User: The target is a bacterial protein annotated as "Twin-arginine translocation pathway signal".

Target sequence: MTNRRDFLKKSIFLGTGLLVSPSELFSYRLPVDRTIKLYNTHTGEHLKATYWAKDHFVFSEIDRLNHFLRDYRTGDIKKFDVKLFDLLYAIQLIRDTNKPFQVLSGYRSPKTNEMLRKKTEGVAKNSFHLKAKAIDINLPGTELGDLKKLSMFLKRGGVGYYPKSGFMHIDTGPIRYWHKG

Starting minibinder sequence: DEEEERIRKEFNVDFQPLLEGSEDPEFVAWMKAHEEMLQQLFADGTTIQRVHNVAYTLFQSDLLDRQ

Folding the sequences together gives this model.
């Protein structure tokens, strides 16, 4: 191809202006960065992390996410399931938003989880927050019920709906749904 | 202008260009198996880039589950 106009002449037109070259169809792959934006409601921290670049996870950015999502009560850090980041990225992109997820809880150390179990009815002894596979969030500009429905539709793990507290639990464990409040 | 945007959104949910453009037969098979889900996720319209980004991310996430 010698220029953009020659490329367009060789491309398949779909009536929408979307162009895909027939000669490149067999190697079609769009390298994409995956970026998620988070705000921690307890620490006031903001994070914009590009944790996937081109064809690999960016471990320094993963480290930033793991630190951001640490147990803010104890300082304990645990490596998160990267599938949770991919799920957040997908939700953010489907919602077409530049607003950060509001994060209420990430990793919960055993000490923190046990304290919450004694204080709060319904906190699980074997919570996926203990395994760094869960996050409690809301998304400004998206009704919490709509966020719940989208998360349930994606079928990527557990979804807990807490409308009185203003958050949704999402995890990468077995598919299950619950409503509290 | 709203009609133009609606037409553009309507055509942007056509996944055929992604299927024809990919050399990865596993991803092509994955997209065919999840076509109805992808149509519903983007029923209000979208760009081919957003469909690709979401689909490929979810596909790769499914590959991680197979390990």
């Amino acid at each position: 191809m010698t220029n953009r106009r020659d490329f367009l002449k060789k491309s398949i037109f779909l009536g929408t202006g979307l162009l895909v070259s027939p000669s490149e169809l067999f190697s079609y792959r769009l390298p994409v960065d995956r970026t998620i934006k988070l705000y921690n409601t307890h620490t006031g921290e903001h994070l914009k992390a590009t944790y996937w670049a081109k064809d690999h996870f960016v471990f320094s950015e993963i480290d930033r996410l793991n630190h951001f999502l640490r147990d803010y009560r104890t300082g304990d850090i645990k490596k998160f399931d990267v599938k949770l980041f991919d799920l957040l990225y997908a939700i953010q992109l489907i919602r077409d938003t530049n607003k950060p997820f509001q994060v209420l809880s990430g990793y919960r150390s055993p000490k923190t989880n046990e304290m919450l179990r004694k204080k709060t009815e319904g906190v699980a002894k074997n919570s996926f927050h203990l395994k760094a596979k869960a996050i409690d969030i809301n998304l400004p500009g998206t009704e919490l019920g709509d966020l719940k429905k989208l998360s349930m539709f994606l079928k990527r793990g557990g979804v807990g709906y807490y409308p009185k507290s203003g958050f949704m639990h999402i995890d990468t464990g077995p598919i299950r749904y619950w409503h509290k409040g | 202008d709203e009609e133009e945007e609606r037409i553009r959104k309507e055509f942007n949910v056509d996944f055929q260009p992604l299927l024809e453009g990919s050399e990865d037969p596993e991803f092509v098979a994955w997209m065919k198996a999840h076509e109805e889900m992808l149509q519903q996720l983007f029923a209000d319209g979208t760009t081919i880039q957003r469909v690709h980004n979401v689909a490929y991310t979810l596909f790769q996430s499914d590959l991680l589950d197979r390990q």

Where does this 67-residue binder sit?

Expert: Its helix 3 lies along target residues D86, Y89, L93 and I94, while M37, Q40 and L41 of its helix 2 meet the target's F153. Near the binder's C-terminus, D62 and D65 form salt bridges with target R156 and K83, respectively. All structures and outcomes here are predictions, with no binding measurements behind them. Each trial makes a mutation in the running best, initially the starting design.

User: What does F11->S do in the binder's helix 1?

Expert: Predicted binding stays about the same, so the mutation is not kept. Neither phenylalanine nor serine holds a steady contact with the target. The pose shifts, but the aromatic ring appears dispensable for the interface.

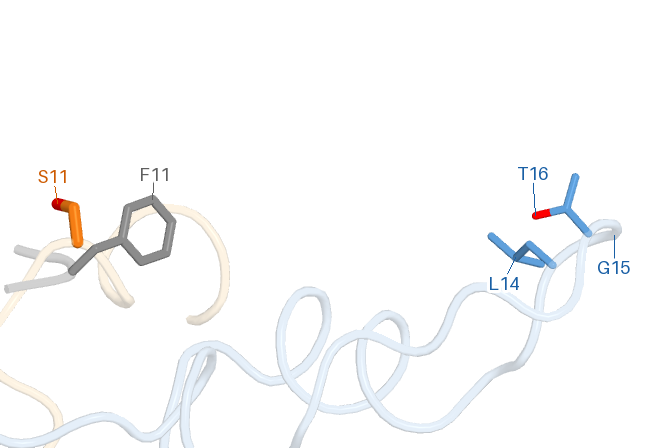
F11->S is shown with the old side chain in gray, the new one in orange, and target L14, G15 and T16 in blue. Here and below, any dashes link polar atoms that lie close in one sampled model; some don't hold up in repeat predictions, and the text doesn't count them.

User: And L58->W, in helix 3?

Expert: The modelled interface deteriorates sharply, and leucine stays. L58 rests against target R156, and tryptophan also reaches target A90 and L154. However, the pose shifts, and despite some gains elsewhere, binder L41 loses target L154 and binder F42 loses target I94. The bulky ring may make room for itself at the expense of neighboring packing.

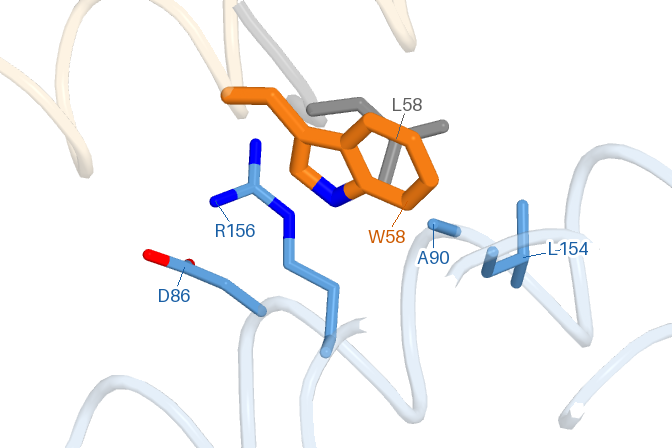
L58->W is shown with target D86, A90, L154 and R156.

User: How does G21->A in helix 1 fare?

Expert: It is about as likely to bind, by the model, and is not adopted. Glycine only grazes target F26, S27 and Y28. Alanine leans on target Y28 and makes a backbone hydrogen bond to target R29, but these added contacts bring no clear benefit.

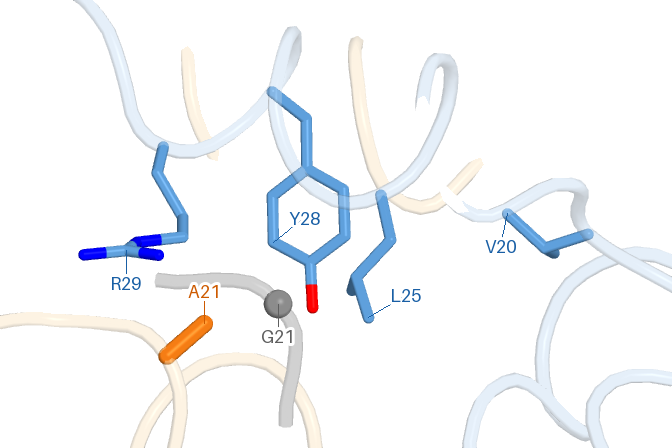
G21->A appears beside target V20, L25, Y28 and R29.

User: What about T57->I in helix 3?

Expert: This is a far poorer predicted binder, so it is dropped. Threonine sits among target R34, D86 and Y89 and hydrogen-bonds to R34. Isoleucine keeps those neighbors without the bond, while binder R50 loses its hydrogen bond to target L93 and binder Q60 leaves target W52. Either the missing hydroxyl or the extra bulk could be responsible.

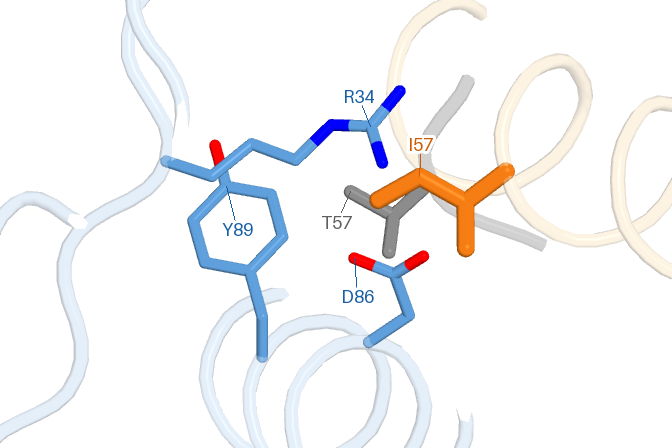
T57->I is drawn among target R34, D86 and Y89.

User: What happens with Q49->T, earlier in that helix?

Expert: The modelled interface is no better or worse, and Q49 remains. Glutamine lies against target L30, whereas the shorter threonine just brushes target Y28. Binder H52 also loses target L30, which suggests that these L30 contacts are not essential.

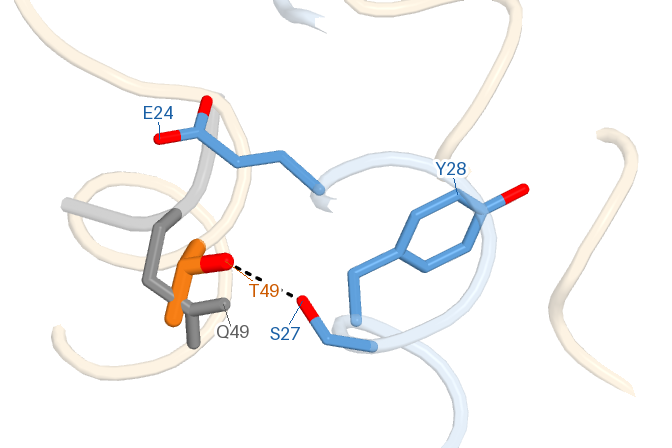
Q49->T is shown near target E24, S27 and Y28, with the old binder laid onto the new pose.

User: And T57->R?

Expert: By the model, the design is much less likely to bind, and it is discarded. Where threonine fits against target R34, D86 and Y89, the arginine variant yields no reliable pose, so its contacts cannot be read. A long, positive side chain plausibly crowds this spot and repels target R34.

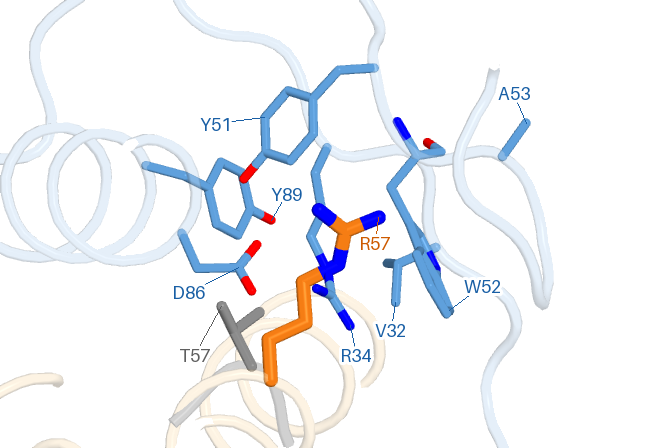
T57->R is laid onto the earlier design's pose, near target R34, W52, D86 and Y89.

User: What comes of Q60->D in helix 3?

Expert: It gives a much poorer predicted binder and is not kept. Glutamine hydrogen-bonds to target R34 and rests on target W52. Aspartate instead pairs with target R29, with the binder in a different pose. It is probably too short to do glutamine's two jobs, and the new salt bridge does not compensate.

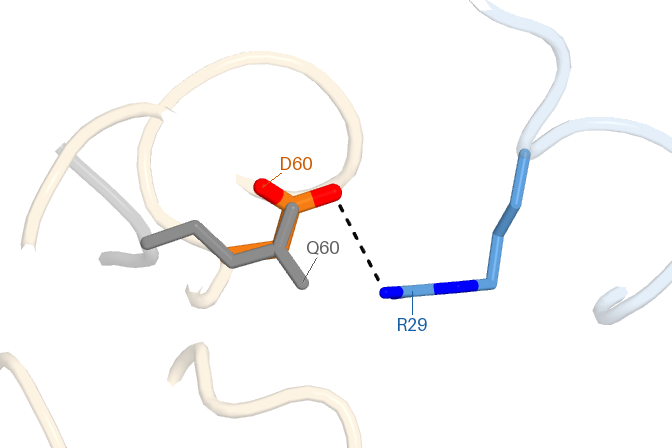
Q60->D is shown with target R29, the old binder overlaid on the new pose.

User: How does L58->E turn out?

Expert: The modelled interface deteriorates greatly, so L58 is retained. Leucine lies against target R156, and although glutamate could in principle pair with an arginine, no dependable pose emerges. With target A90 and L154 nearby, the likely problem is a charge in partly nonpolar surroundings. Together with the tryptophan trial, this points to a medium-sized hydrophobic residue.

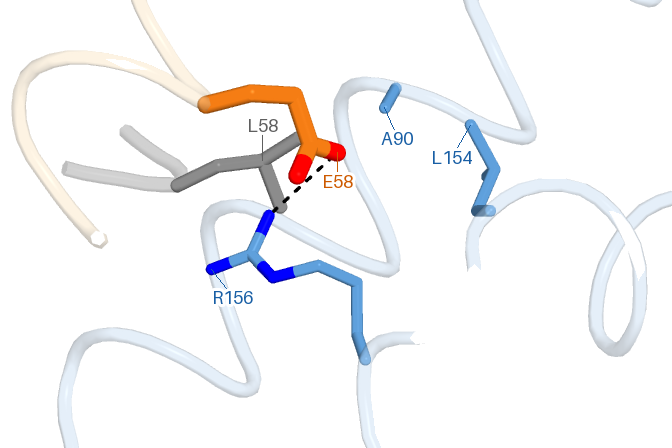
L58->E appears with target A90, L154 and R156.

User: What does R50->H do in helix 3?

Expert: It makes the design less likely to bind, by the model, and is set aside. Arginine touches target L93 and D96 and hydrogen-bonds to the L93 backbone. Histidine keeps only the packing against L93. Being shorter and mostly uncharged, it presumably cannot engage the acidic D96 as well.

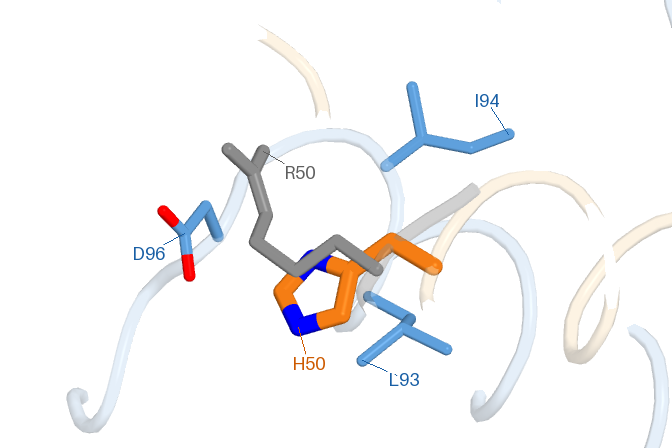
R50->H is drawn with target L93, I94 and D96.

User: And T57->V?

Expert: Predicted binding holds about level, and the running best keeps threonine. Valine touches the same target residues, R34, D86 and Y89, without the hydrogen bond to R34. Because valine is close to threonine in size and shape, the isoleucine result now looks like a problem of bulk rather than of the lost hydroxyl.

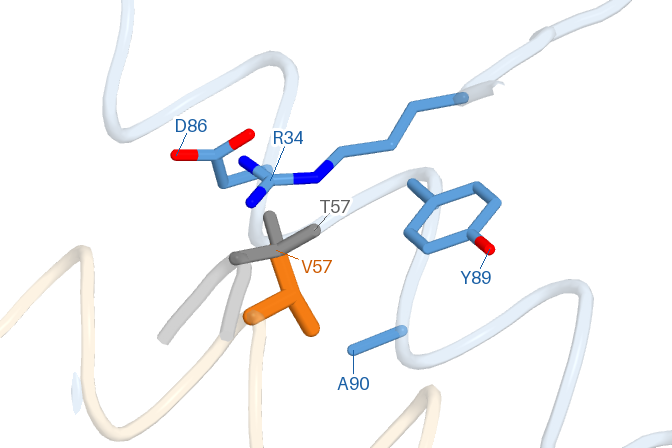
T57->V is shown among target R34, D86, Y89 and A90.

User: What is the result of R50->K?

Expert: It is a comparable predicted binder and is not carried forward. Lysine lacks arginine's hydrogen bond to the target L93 backbone, but still lies along L93 and forms a salt bridge with target D96. A long, flexible chain with a positive tip seems sufficient here.

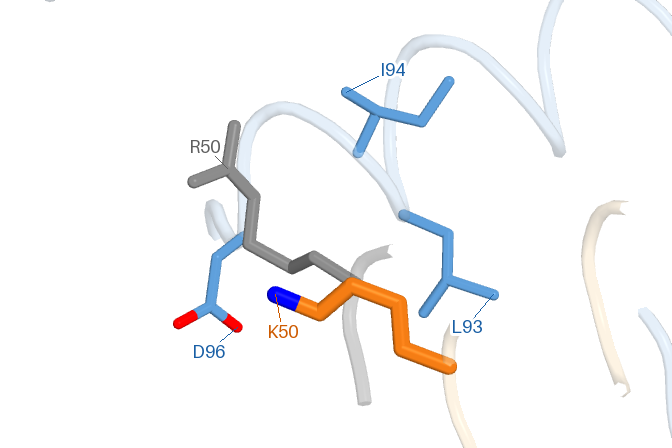
R50->K appears beside target L93, I94 and D96.

User: And R50->Y?

Expert: Binding becomes far less likely, by the model, so arginine stays. Tyrosine still touches target L93 and D96, hydrogen-bonding to D96 instead of the L93 backbone. Those contacts alone do not explain so large a drop. Across the variants at this position, the likeliest reading is that a rigid, neutral ring cannot replace a flexible cation.

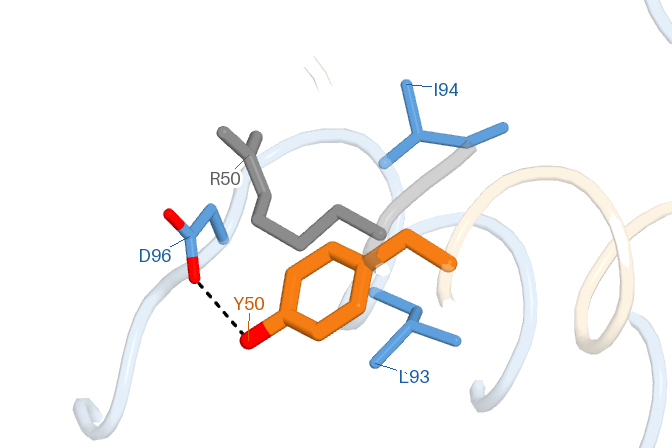
R50->Y is shown with target L93, I94 and D96.

User: How does F42->Y in helix 2 fare?

Expert: The modelled interface improves, and this becomes the running best. Phenylalanine touches target I94, whereas tyrosine has no steady target contact. In the shifted pose, binder L58 gains a backbone hydrogen bond to target R156 and binder S61 meets target D86, while binder L41 and H52 lose target L154 and L30, respectively. The benefit may be indirect, through a reseating of helix 3.

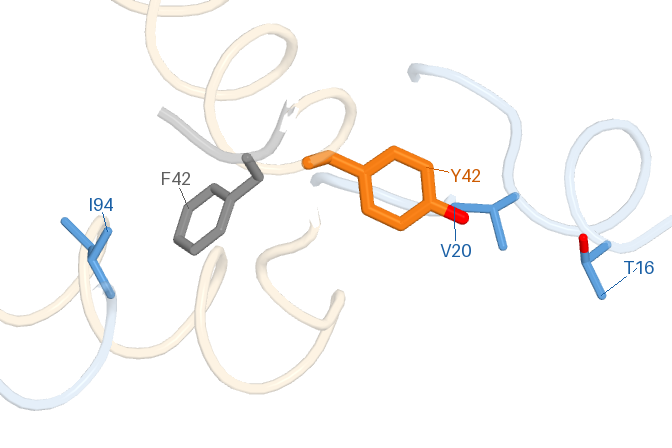
F42->Y is drawn with target T16, V20 and I94.

User: With Y42 in place, what does F11->H do?

Expert: The design is about equally likely to bind, by the model, and F11 stays. The pose shifts, but histidine, like phenylalanine, finds no lasting partner on the target. This agrees with the serine trial.

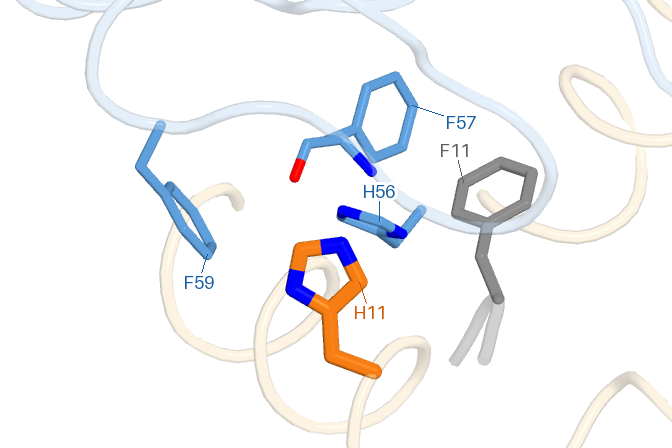
F11->H is shown near target H56, F57 and F59, with the old binder laid onto the new pose.

User: And F11->Y?

Expert: Predicted binding is essentially unchanged, as is the running best. Neither ring contacts the target steadily. Binder I48 and H52 pick up target F13 as the pose shifts, to no evident advantage.

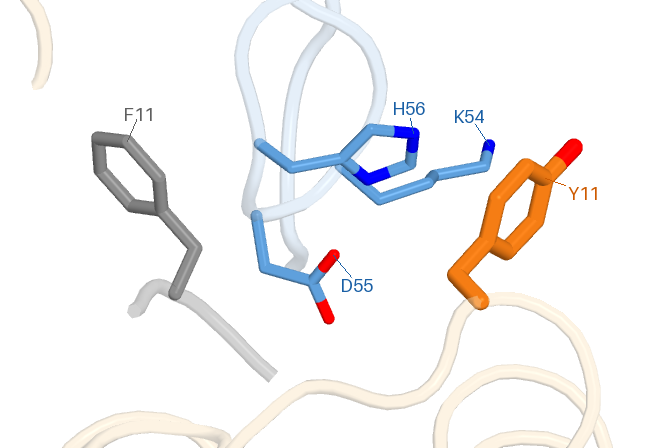
F11->Y appears near target K54, D55 and H56, the old binder overlaid on the new pose.

User: What about S22->V, in the loop after helix 1?

Expert: The result is a similar predicted binder, which is not adopted. Serine has no steady target contact, while valine meets target F26 in a different pose. A nonpolar side chain suits that aromatic partner, but the new arrangement offers no net gain.

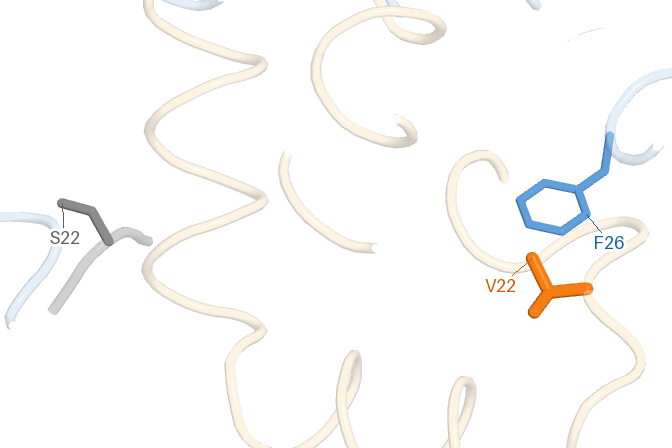
S22->V is shown with target F26, the old binder laid onto the new pose.

User: What follows from E20->L in helix 1?

Expert: The modelled interface neither improves nor deteriorates appreciably, and E20 remains. Glutamate's salt bridge with target R29 gives way to leucine's nonpolar contact with target V20. The two may be of similar worth, or neither may matter much.

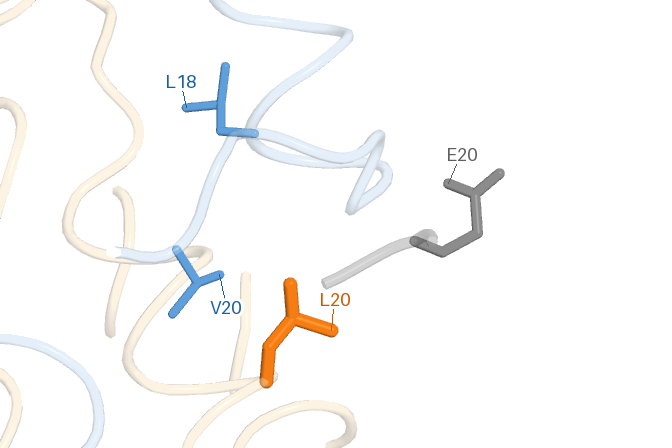
E20->L is drawn with target L18 and V20, the old binder overlaid on the new pose.

User: What does D1->S do at the binder's N-terminus?

Expert: It gives a better predicted binder and becomes the running best. Neither aspartate nor serine contacts the target steadily, but the pose shifts and binder H52 and Y56 settle against target L30. Removing a negative charge beside several binder glutamates might ease repulsion at the start of helix 1, though the contacts do not establish a cause.

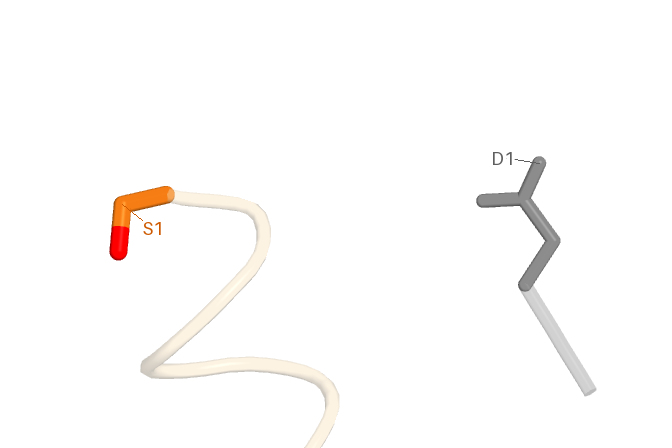
D1->S is shown with the old binder laid onto the new pose and no target residue close enough to draw.

User: Which design comes out best overall?

Expert: The one carrying F42->Y and D1->S, which is far more likely to bind than the starting design, by the model.

Its sequence: SEEEERIRKEFNVDFQPLLEGSEDPEFVAWMKAHEEMLQQLYADGTTIQRVHNVAYTLFQSDLLDRQ

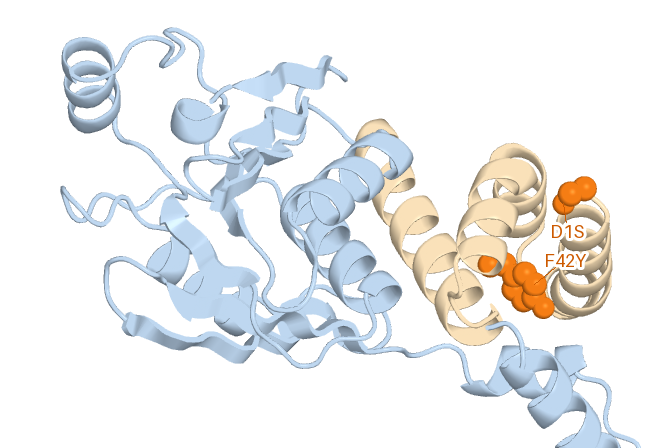
The whole final complex shows the target in pale blue, the binder in pale orange, and the side chains that differ from the start as orange spheres.

User: What does this target want from a binder?

Expert: The predictions favor an interface carried by helix 3, with nonpolar packing flanked by polar contacts. Binder V54 lies against target A90, L93 and I94, helix 2 covers target F153 with M37, Q40 and L41, and binder D62 and D65 pair with target R156 and K83. These positions are not varied, so their roles rest on the modelled structure alone.

Among the binder positions tested, 50 is best served by a flexible, positive arginine or lysine beside target L93 and D96. Position 57 calls for a small threonine or valine against target R34, D86 and Y89. Leucine suits 58, next to target R156, and glutamine at 60 reaches both target R34 and W52. Tyrosine at 42 and serine at 1 are also favored, apparently indirectly.

The predictions argue against histidine or tyrosine at 50, larger side chains at 57, tryptophan or glutamate at 58, and aspartate at 60. The mutations tried at binder positions 11, 20, 21, 22 and 49 make little predicted difference, even when they add contacts.